# Tuning a nanobody against an AsnC-family regulator

The target is a bacterial transcriptional regulator of the AsnC family. The site in question combines a helical surface, carrying both acidic and hydrophobic residues, with the exposed backbone of a neighbouring strand.

Target sequence: MITAFVLIRARGSRVQALGEAIAELPQVAEVYSVTGPYDLVALLRLRDLEELDEAVTQGILALEGVERTETLLAFRAYPKRLLDQGFSLGQG

Starting nanobody: EVQLVESGGGLVQPGRSLTLSCAASGFIFEIAIMGWYRQAPGKQRELVAAIQGGGSLYADSVKGRFTISRDNAKNSIYLQMNSLRPEDTALYYCAAYANDNGLAYWGQGTQVTVSS

Backbone model:
């Protein structure tokens, strides 16, 4: 399973409708309205990179009002440790 | 006009090494997601490795044996394949997801055959 973040710039009048529509796409886990140069960020869960074309080109970019996307591939995760007792378990 | 041109495939004996290259043009290379896929006869195409920036991902079947790398000056990615096995026999494709236009692109493929 691959995680990717898609940064989306959208026409201002469409941002809320786009957030709701993008959240319904099969590969999309979460969508947020954000500050800064983009309007939305979508968190994607993908089986492989081929699904990225389906999710972004066929999905997100096909929606009316999406102007640009940029995709960031997550290659390493830093999960919160479950044991917090002042000693380290998660070497590596 | 995006182009992905693979090279470096061939016939090799088990246990030996091979390096694949993919030269890319027509998109902003530094921000693209680049990868290698392979397809054996009668099987579905599978992701082998992917790279973006300084980060890389590998299929479990090749971890520790294969290394993806990139050279921004040459707009190229490489796949170093060590300890090759007959099951690595496949047509290997270079793939790109070009962030500047949001489209996916595929190369023609280069054949790797691992056989005695």

Numbering runs sequentially along each chain, without an antibody scheme. All structures and binding changes here are computational predictions, unchecked by experiment.

At the start, the nanobody's Q52 and N99 hydrogen-bond to the target strand, while its I33, L57 and Y97 rest against hydrophobic side chains. Each candidate is compared with the parent sequence, the best design up to that point. Mutations always refer to the nanobody.

## 1. What does S56D/N99R do?

This candidate is predicted to bind far worse, with no reliable bound structure. In the parent, CDR2's S56 only grazes target F75, but CDR3's N99 lies against target E70 and T71 and hydrogen-bonds to the T71 backbone. Losing that compact amide is the likelier cause, although the mutations are not tested separately.

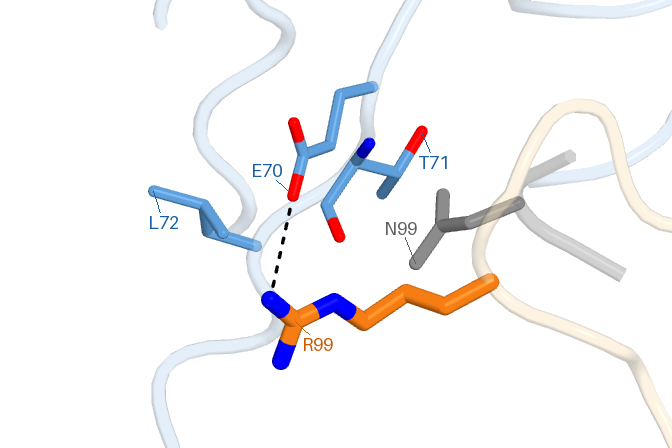
N99R beside target E70, T71 and L72, with the old side chain gray, the new one orange and target residues blue. These views use one predicted model apiece and draw its polar contacts as dashes; the text counts only contacts that most of the models share.

## 2. How does I33R fare?

Predicted binding is much worse. I33, in CDR1, rests on target L49 and L73, and the arginine variant cannot be placed with confidence. A long, charged side chain probably suits this leucine surface poorly.

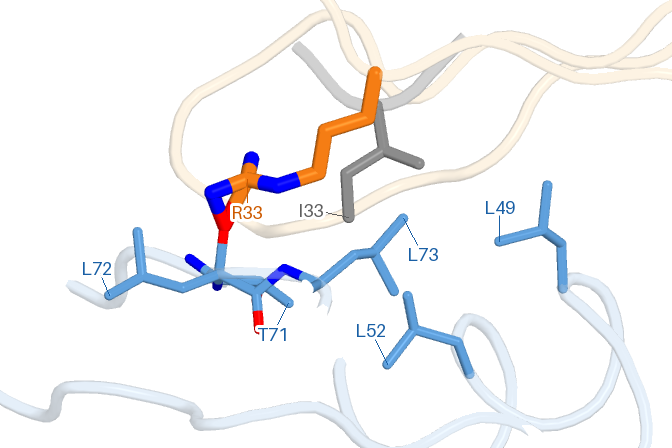
I33R with target L49, L52, T71, L72 and L73.

## 3. What happens with A104L?

The nanobody is predicted to bind better, and A104L joins the parent sequence. In CDR3, alanine touches target D53, whereas leucine lies against target E50. Even an acidic residue has a hydrocarbon stem, and leucine's longer reach may let it cover that surface.

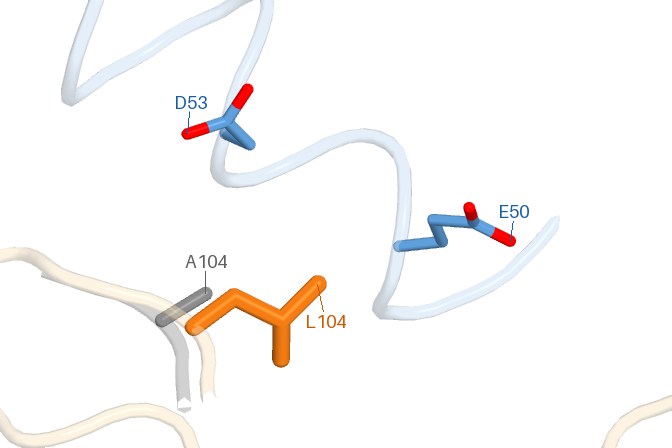
A104L beside target E50 and D53.

## 4. What comes of A50D/L103T?

The pair is predicted to bind far worse and gives no dependable complex. The original contacts are faint: CDR2's A50 with target L49 and L73, and CDR3's L103 with target T57. Burying aspartate's charge beside two leucines could be costly, though the threonine may also contribute.

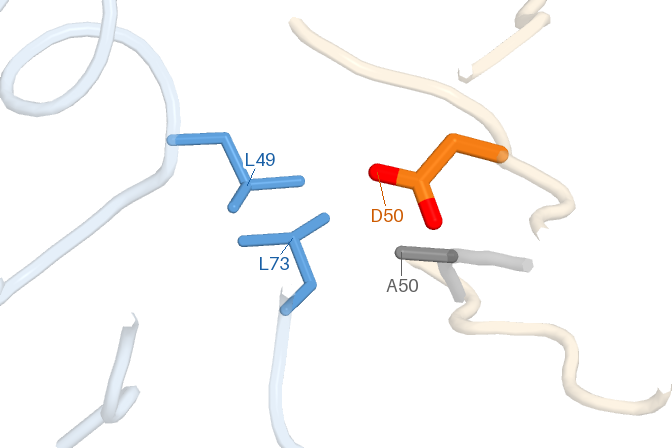
A50D near target L49 and L73.

## 5. Does N99D make a difference?

It does: this candidate is predicted to bind much worse. Aspartate keeps the hydrogen bond to the target T71 backbone but loses asparagine's packing against E70 and T71. A new bond from nanobody Y97 to target T57 does not compensate. Since the two side chains have similar shapes, repulsion from target E70 is a plausible cause.

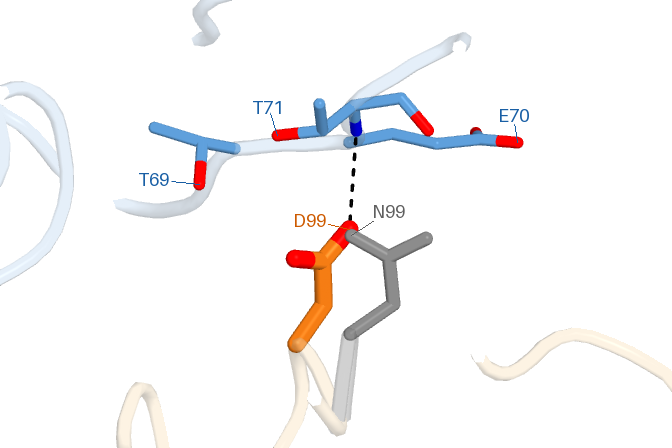
N99D alongside target T69, E70 and T71.

## 6. What is the effect of I33F?

Modelled binding becomes far worse. The parent's I33 fits against target L49, T71 and L73, while phenylalanine leaves no trustworthy arrangement. Hydrophobicity alone seems insufficient here, and the broad ring may not fit the space.

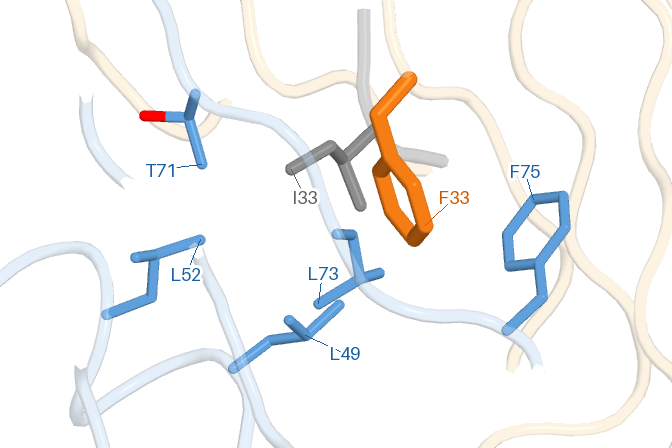
I33F among target L49, L52, T71, L73 and F75.

## 7. How does L57M/G102S compare?

It is predicted to bind worse. In CDR2, methionine retains leucine's contacts with target I2 and L73. In CDR3, serine keeps the backbone hydrogen bond to target T57 and adds a bond to target T69. However, nanobody Q52 stops packing against target L73. That loss, or the cost of ordering a flexible methionine, may outweigh the added bond.

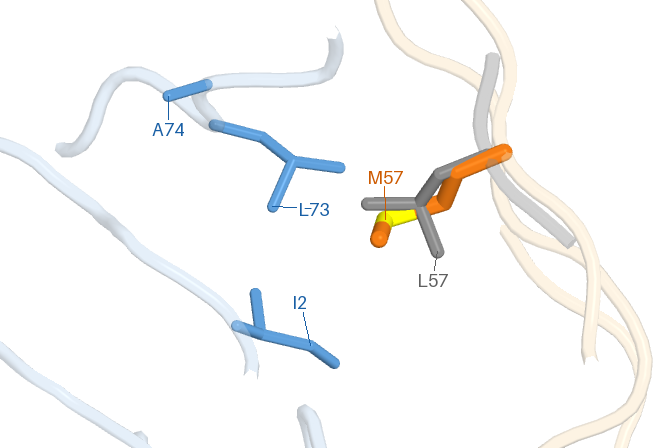
L57M with target I2, L73 and A74.

## 8. What about I33L/L57A?

Much worse binding is predicted, and the docking becomes uncertain. In the parent, I33 meets target L49, T71 and L73, and L57 meets target I2 and L73. Moving a branch in one side chain while shortening the other probably loosens the fit around the leucine they share.

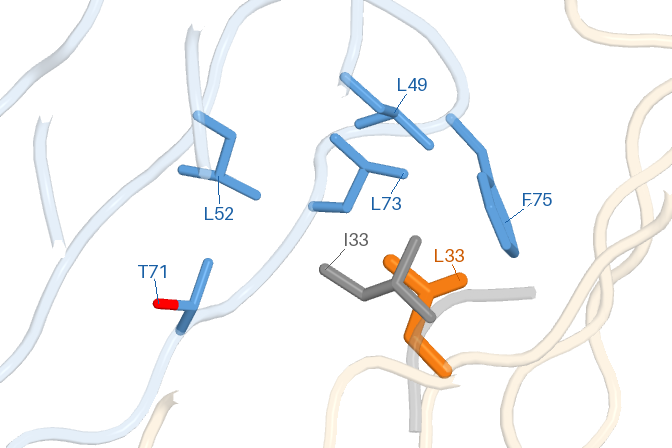
I33L with target L49, L52, T71, L73 and F75.

## 9. Where does I33W/Q52M lead?

This candidate is predicted to bind far worse, without a convincing bound structure. CDR2's Q52 normally hydrogen-bonds to the backbone of target T71 and L73, which methionine's side chain cannot reproduce. Tryptophan also adds considerable bulk where I33 meets target L49, T71 and L73. Either mutation could be responsible.

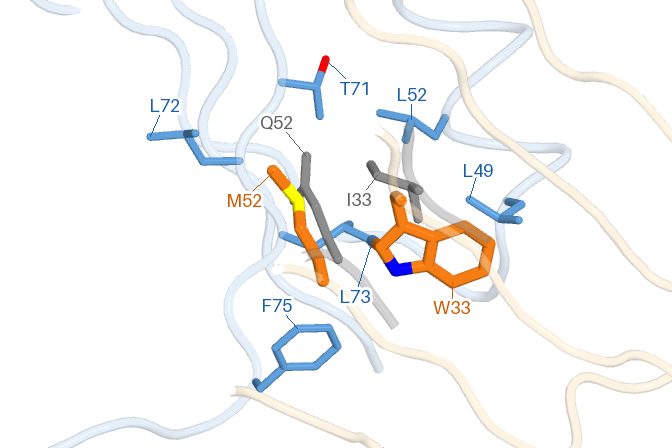
I33W/Q52M with target L49, L52, T71, L72, L73 and F75.

## 10. What does S56N/L103I change?

The pair is predicted to bind better, so both mutations enter the parent sequence. Position 56 still only brushes target F75, and position 103 remains at the fringe of target T57. Nanobody Q52 even loses its packing against target L73, while keeping its hydrogen bonds. These contacts do not explain the gain.

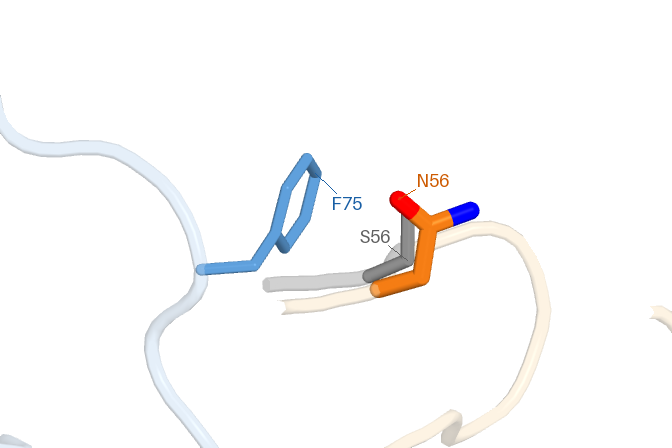
S56N near target F75.

## 11. How does Q52V/Y97S turn out?

Binding is predicted to be far worse, and no reliable complex emerges. Valine cannot supply Q52's hydrogen bonds to the target strand. Serine removes the CDR3 ring that covers target L52, V56 and T71. The candidate probably gives up a polar anchor and a hydrophobic contact together.

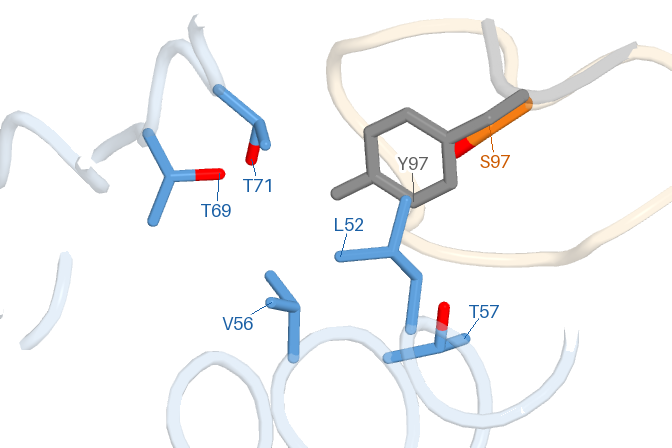
Y97S overlaid on the parent's pose, with target L52, V56, T57, T69 and T71.

## 12. What follows from Q52W/L57Y?

With these two aromatics, the nanobody is predicted to bind much worse, and its placement is unresolved. The parent's Q52 bonds to the backbone of target T71 and L73, while its L57 nestles against target I2, L73 and F75. Larger, rigid rings may crowd this region and disrupt the bonding geometry.

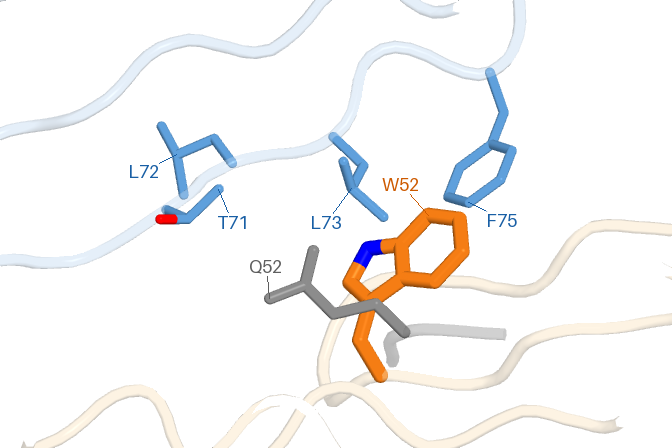
Q52W beside target T71, L72, L73 and F75.

## 13. Does L57I matter?

It is predicted to bind about as well as the parent sequence, which keeps L57. Isoleucine touches the same target residues, I2, L73 and F75, and nanobody Q52 regains its packing against L73. This position appears to tolerate different branching when size and hydrophobicity are preserved.

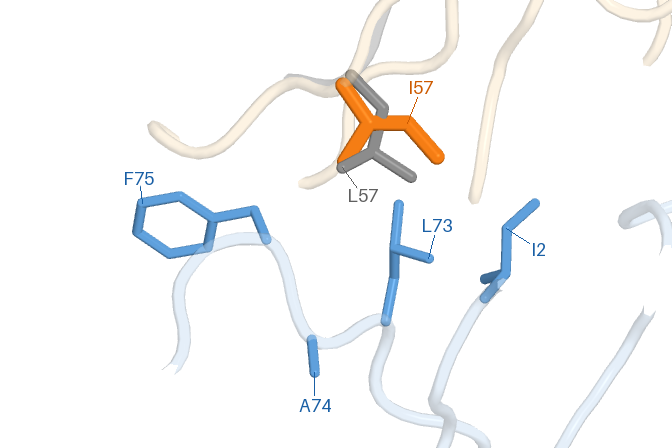
L57I with target I2, L73, A74 and F75.

## 14. What does I33T do?

The prediction is for far worse binding, with no credible docked structure. I33 contacts target T71 and L73 in this parent. Threonine branches at the same carbon but is smaller and carries a hydroxyl, suggesting that branching cannot stand in for isoleucine's nonpolar bulk.

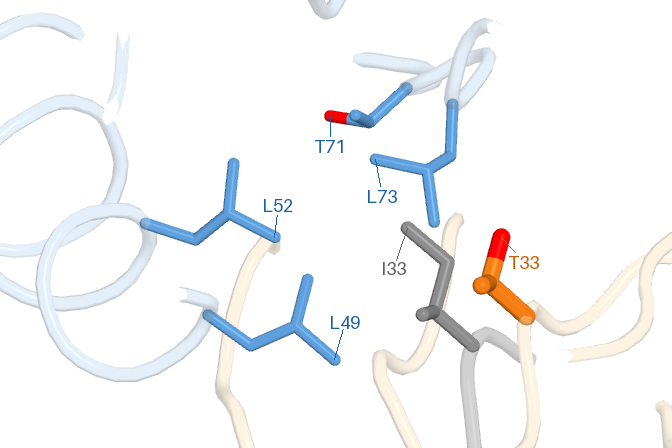
I33T near target L49, L52, T71 and L73.

## 15. How does L57F fare?

Phenylalanine makes the predicted binding worse. Leucine reaches target I2, L73 and F75, but the ring keeps only I2. A bigger hydrophobic side chain need not cover more of the target, and a flat one may follow this surface less closely.

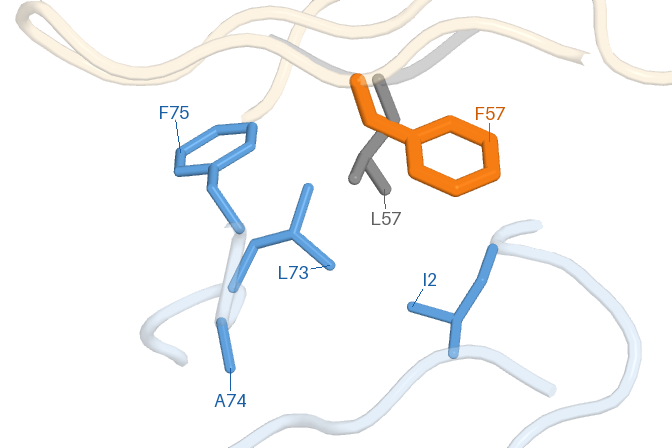
L57F beside target I2, L73, A74 and F75.

## 16. What happens with I33Y/Y97F?

This combination is predicted to bind far worse and cannot be positioned reliably. In the parent, I33 touches target T71 and L73, and Y97 touches target L52, V56 and T71. The earlier I33F result makes a ring at position 33 the stronger suspect, leaving the value of Y97's hydroxyl unknown.

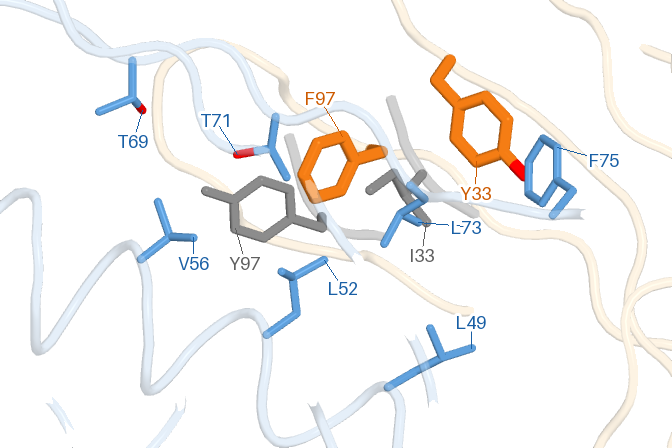
I33Y/Y97F with target L49, L52, V56, T69, T71, L73 and F75.

## 17. What comes of N56S/N101L?

Better binding is predicted, and both mutations pass into the parent sequence. Restored to serine, position 56 still skims target F75. In CDR3, N101 lightly touches target L61, whereas leucine has no persistent target contact. Nanobody Q52 packs against target L73 again, but that also happens with L57I without a gain, so the contacts leave the cause unclear.

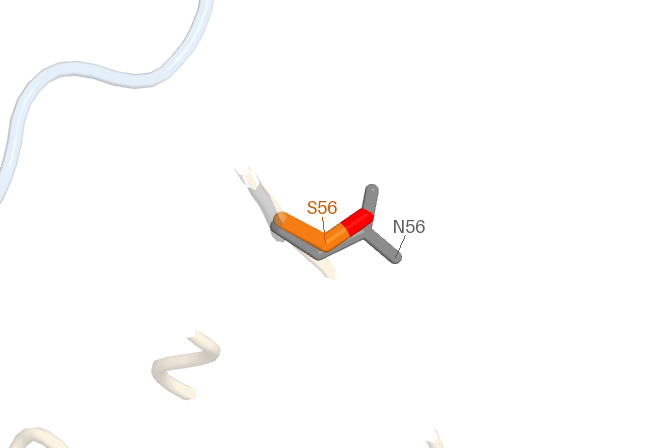
N56S, with no target residue near enough to be drawn.

## 18. How does Y97K/N99D compare?

It is predicted to bind much worse. Lysine keeps tyrosine's contact with target L52 but trades V56 for T71. Aspartate makes no lasting contact, giving up N99's packing and hydrogen bond at the target strand. A new contact between nanobody L104 and target L49 does not offset this. N99D is already damaging alone, so lysine's share is uncertain.

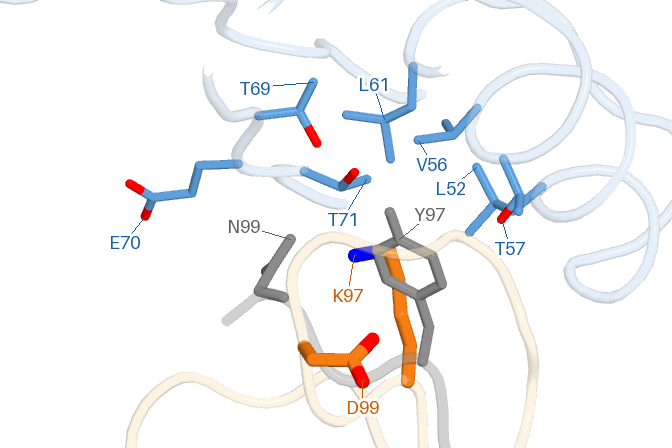
Y97K/N99D with target L52, V56, T57, L61, T69, E70 and T71.

## 19. What is the effect of G102I/L104T?

This candidate is predicted to bind far worse. Isoleucine preserves glycine's backbone bond to target T57 and adds contact with target L61. Threonine replaces leucine's packing against target E50 and D53 with hydrogen bonds to D53. Such bonds compete with water and may not repay the lost packing, and the loop may also need glycine's flexibility.

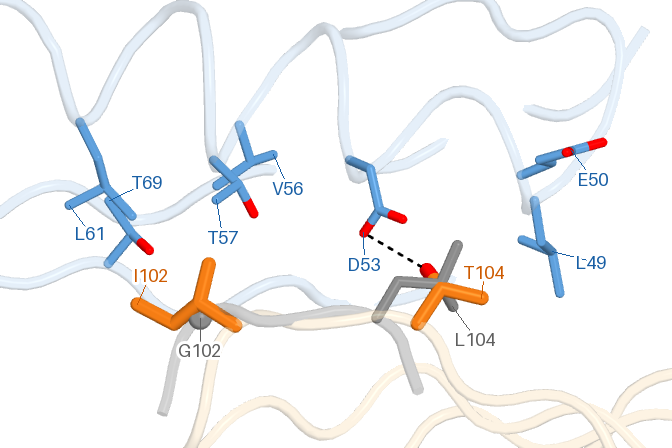
G102I/L104T with target L49, E50, D53, V56, T57, L61 and T69.

## What this target wants from a binder

Candidate 17 is the best of the series. It differs from the start by N101L/L103I/A104L and is predicted to bind far better, with a confidently modelled interface.

Final sequence: EVQLVESGGGLVQPGRSLTLSCAASGFIFEIAIMGWYRQAPGKQRELVAAIQGGGSLYADSVKGRFTISRDNAKNSIYLQMNSLRPEDTALYYCAAYANDLGILYWGQGTQVTVSS

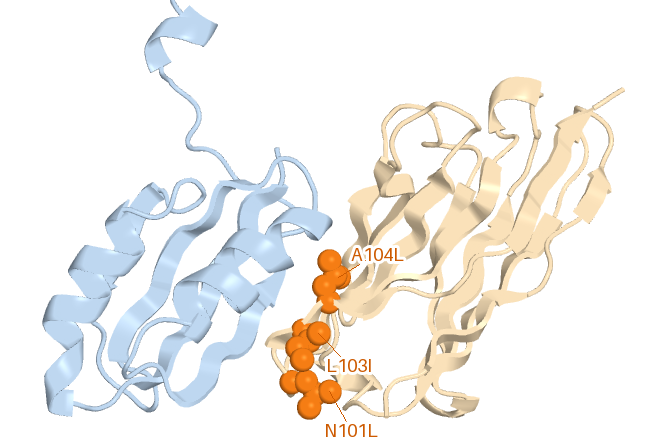
The whole final complex, with the target pale blue, the nanobody pale orange and side chains that differ from the start as orange spheres.

Along the target strand, the predictions favor neutral amides: nanobody Q52 and N99, which hydrogen-bond to the backbone around target T71 and L73. The evidence is cleanest for N99, since Q52 is only mutated alongside other positions.

Around target L73, they favor medium-sized, branched hydrophobic side chains. Every candidate that replaces the nanobody's I33 is predicted to bind far worse, while its position 57 accepts leucine or isoleucine.

On the helical surface, the favored design places Y97 against target L52 and V56, and bonds the backbone of G102 to target T57. Its L104, the only gain isolated to one mutation, covers target E50 and D53. The framework takes part too, though it is never varied: Y37 hydrogen-bonds to target D48 and the E50 backbone, R45 forms a salt bridge with target E50, W106 rests on that same glutamate, and L47 meets target L49.

The predictions argue against charge, rings or a small polar residue at nanobody position 33, an acid at 99 and a ring at 57. They favor preserving close packing and the bonds to the target strand over simply adding hydrogen bonds elsewhere.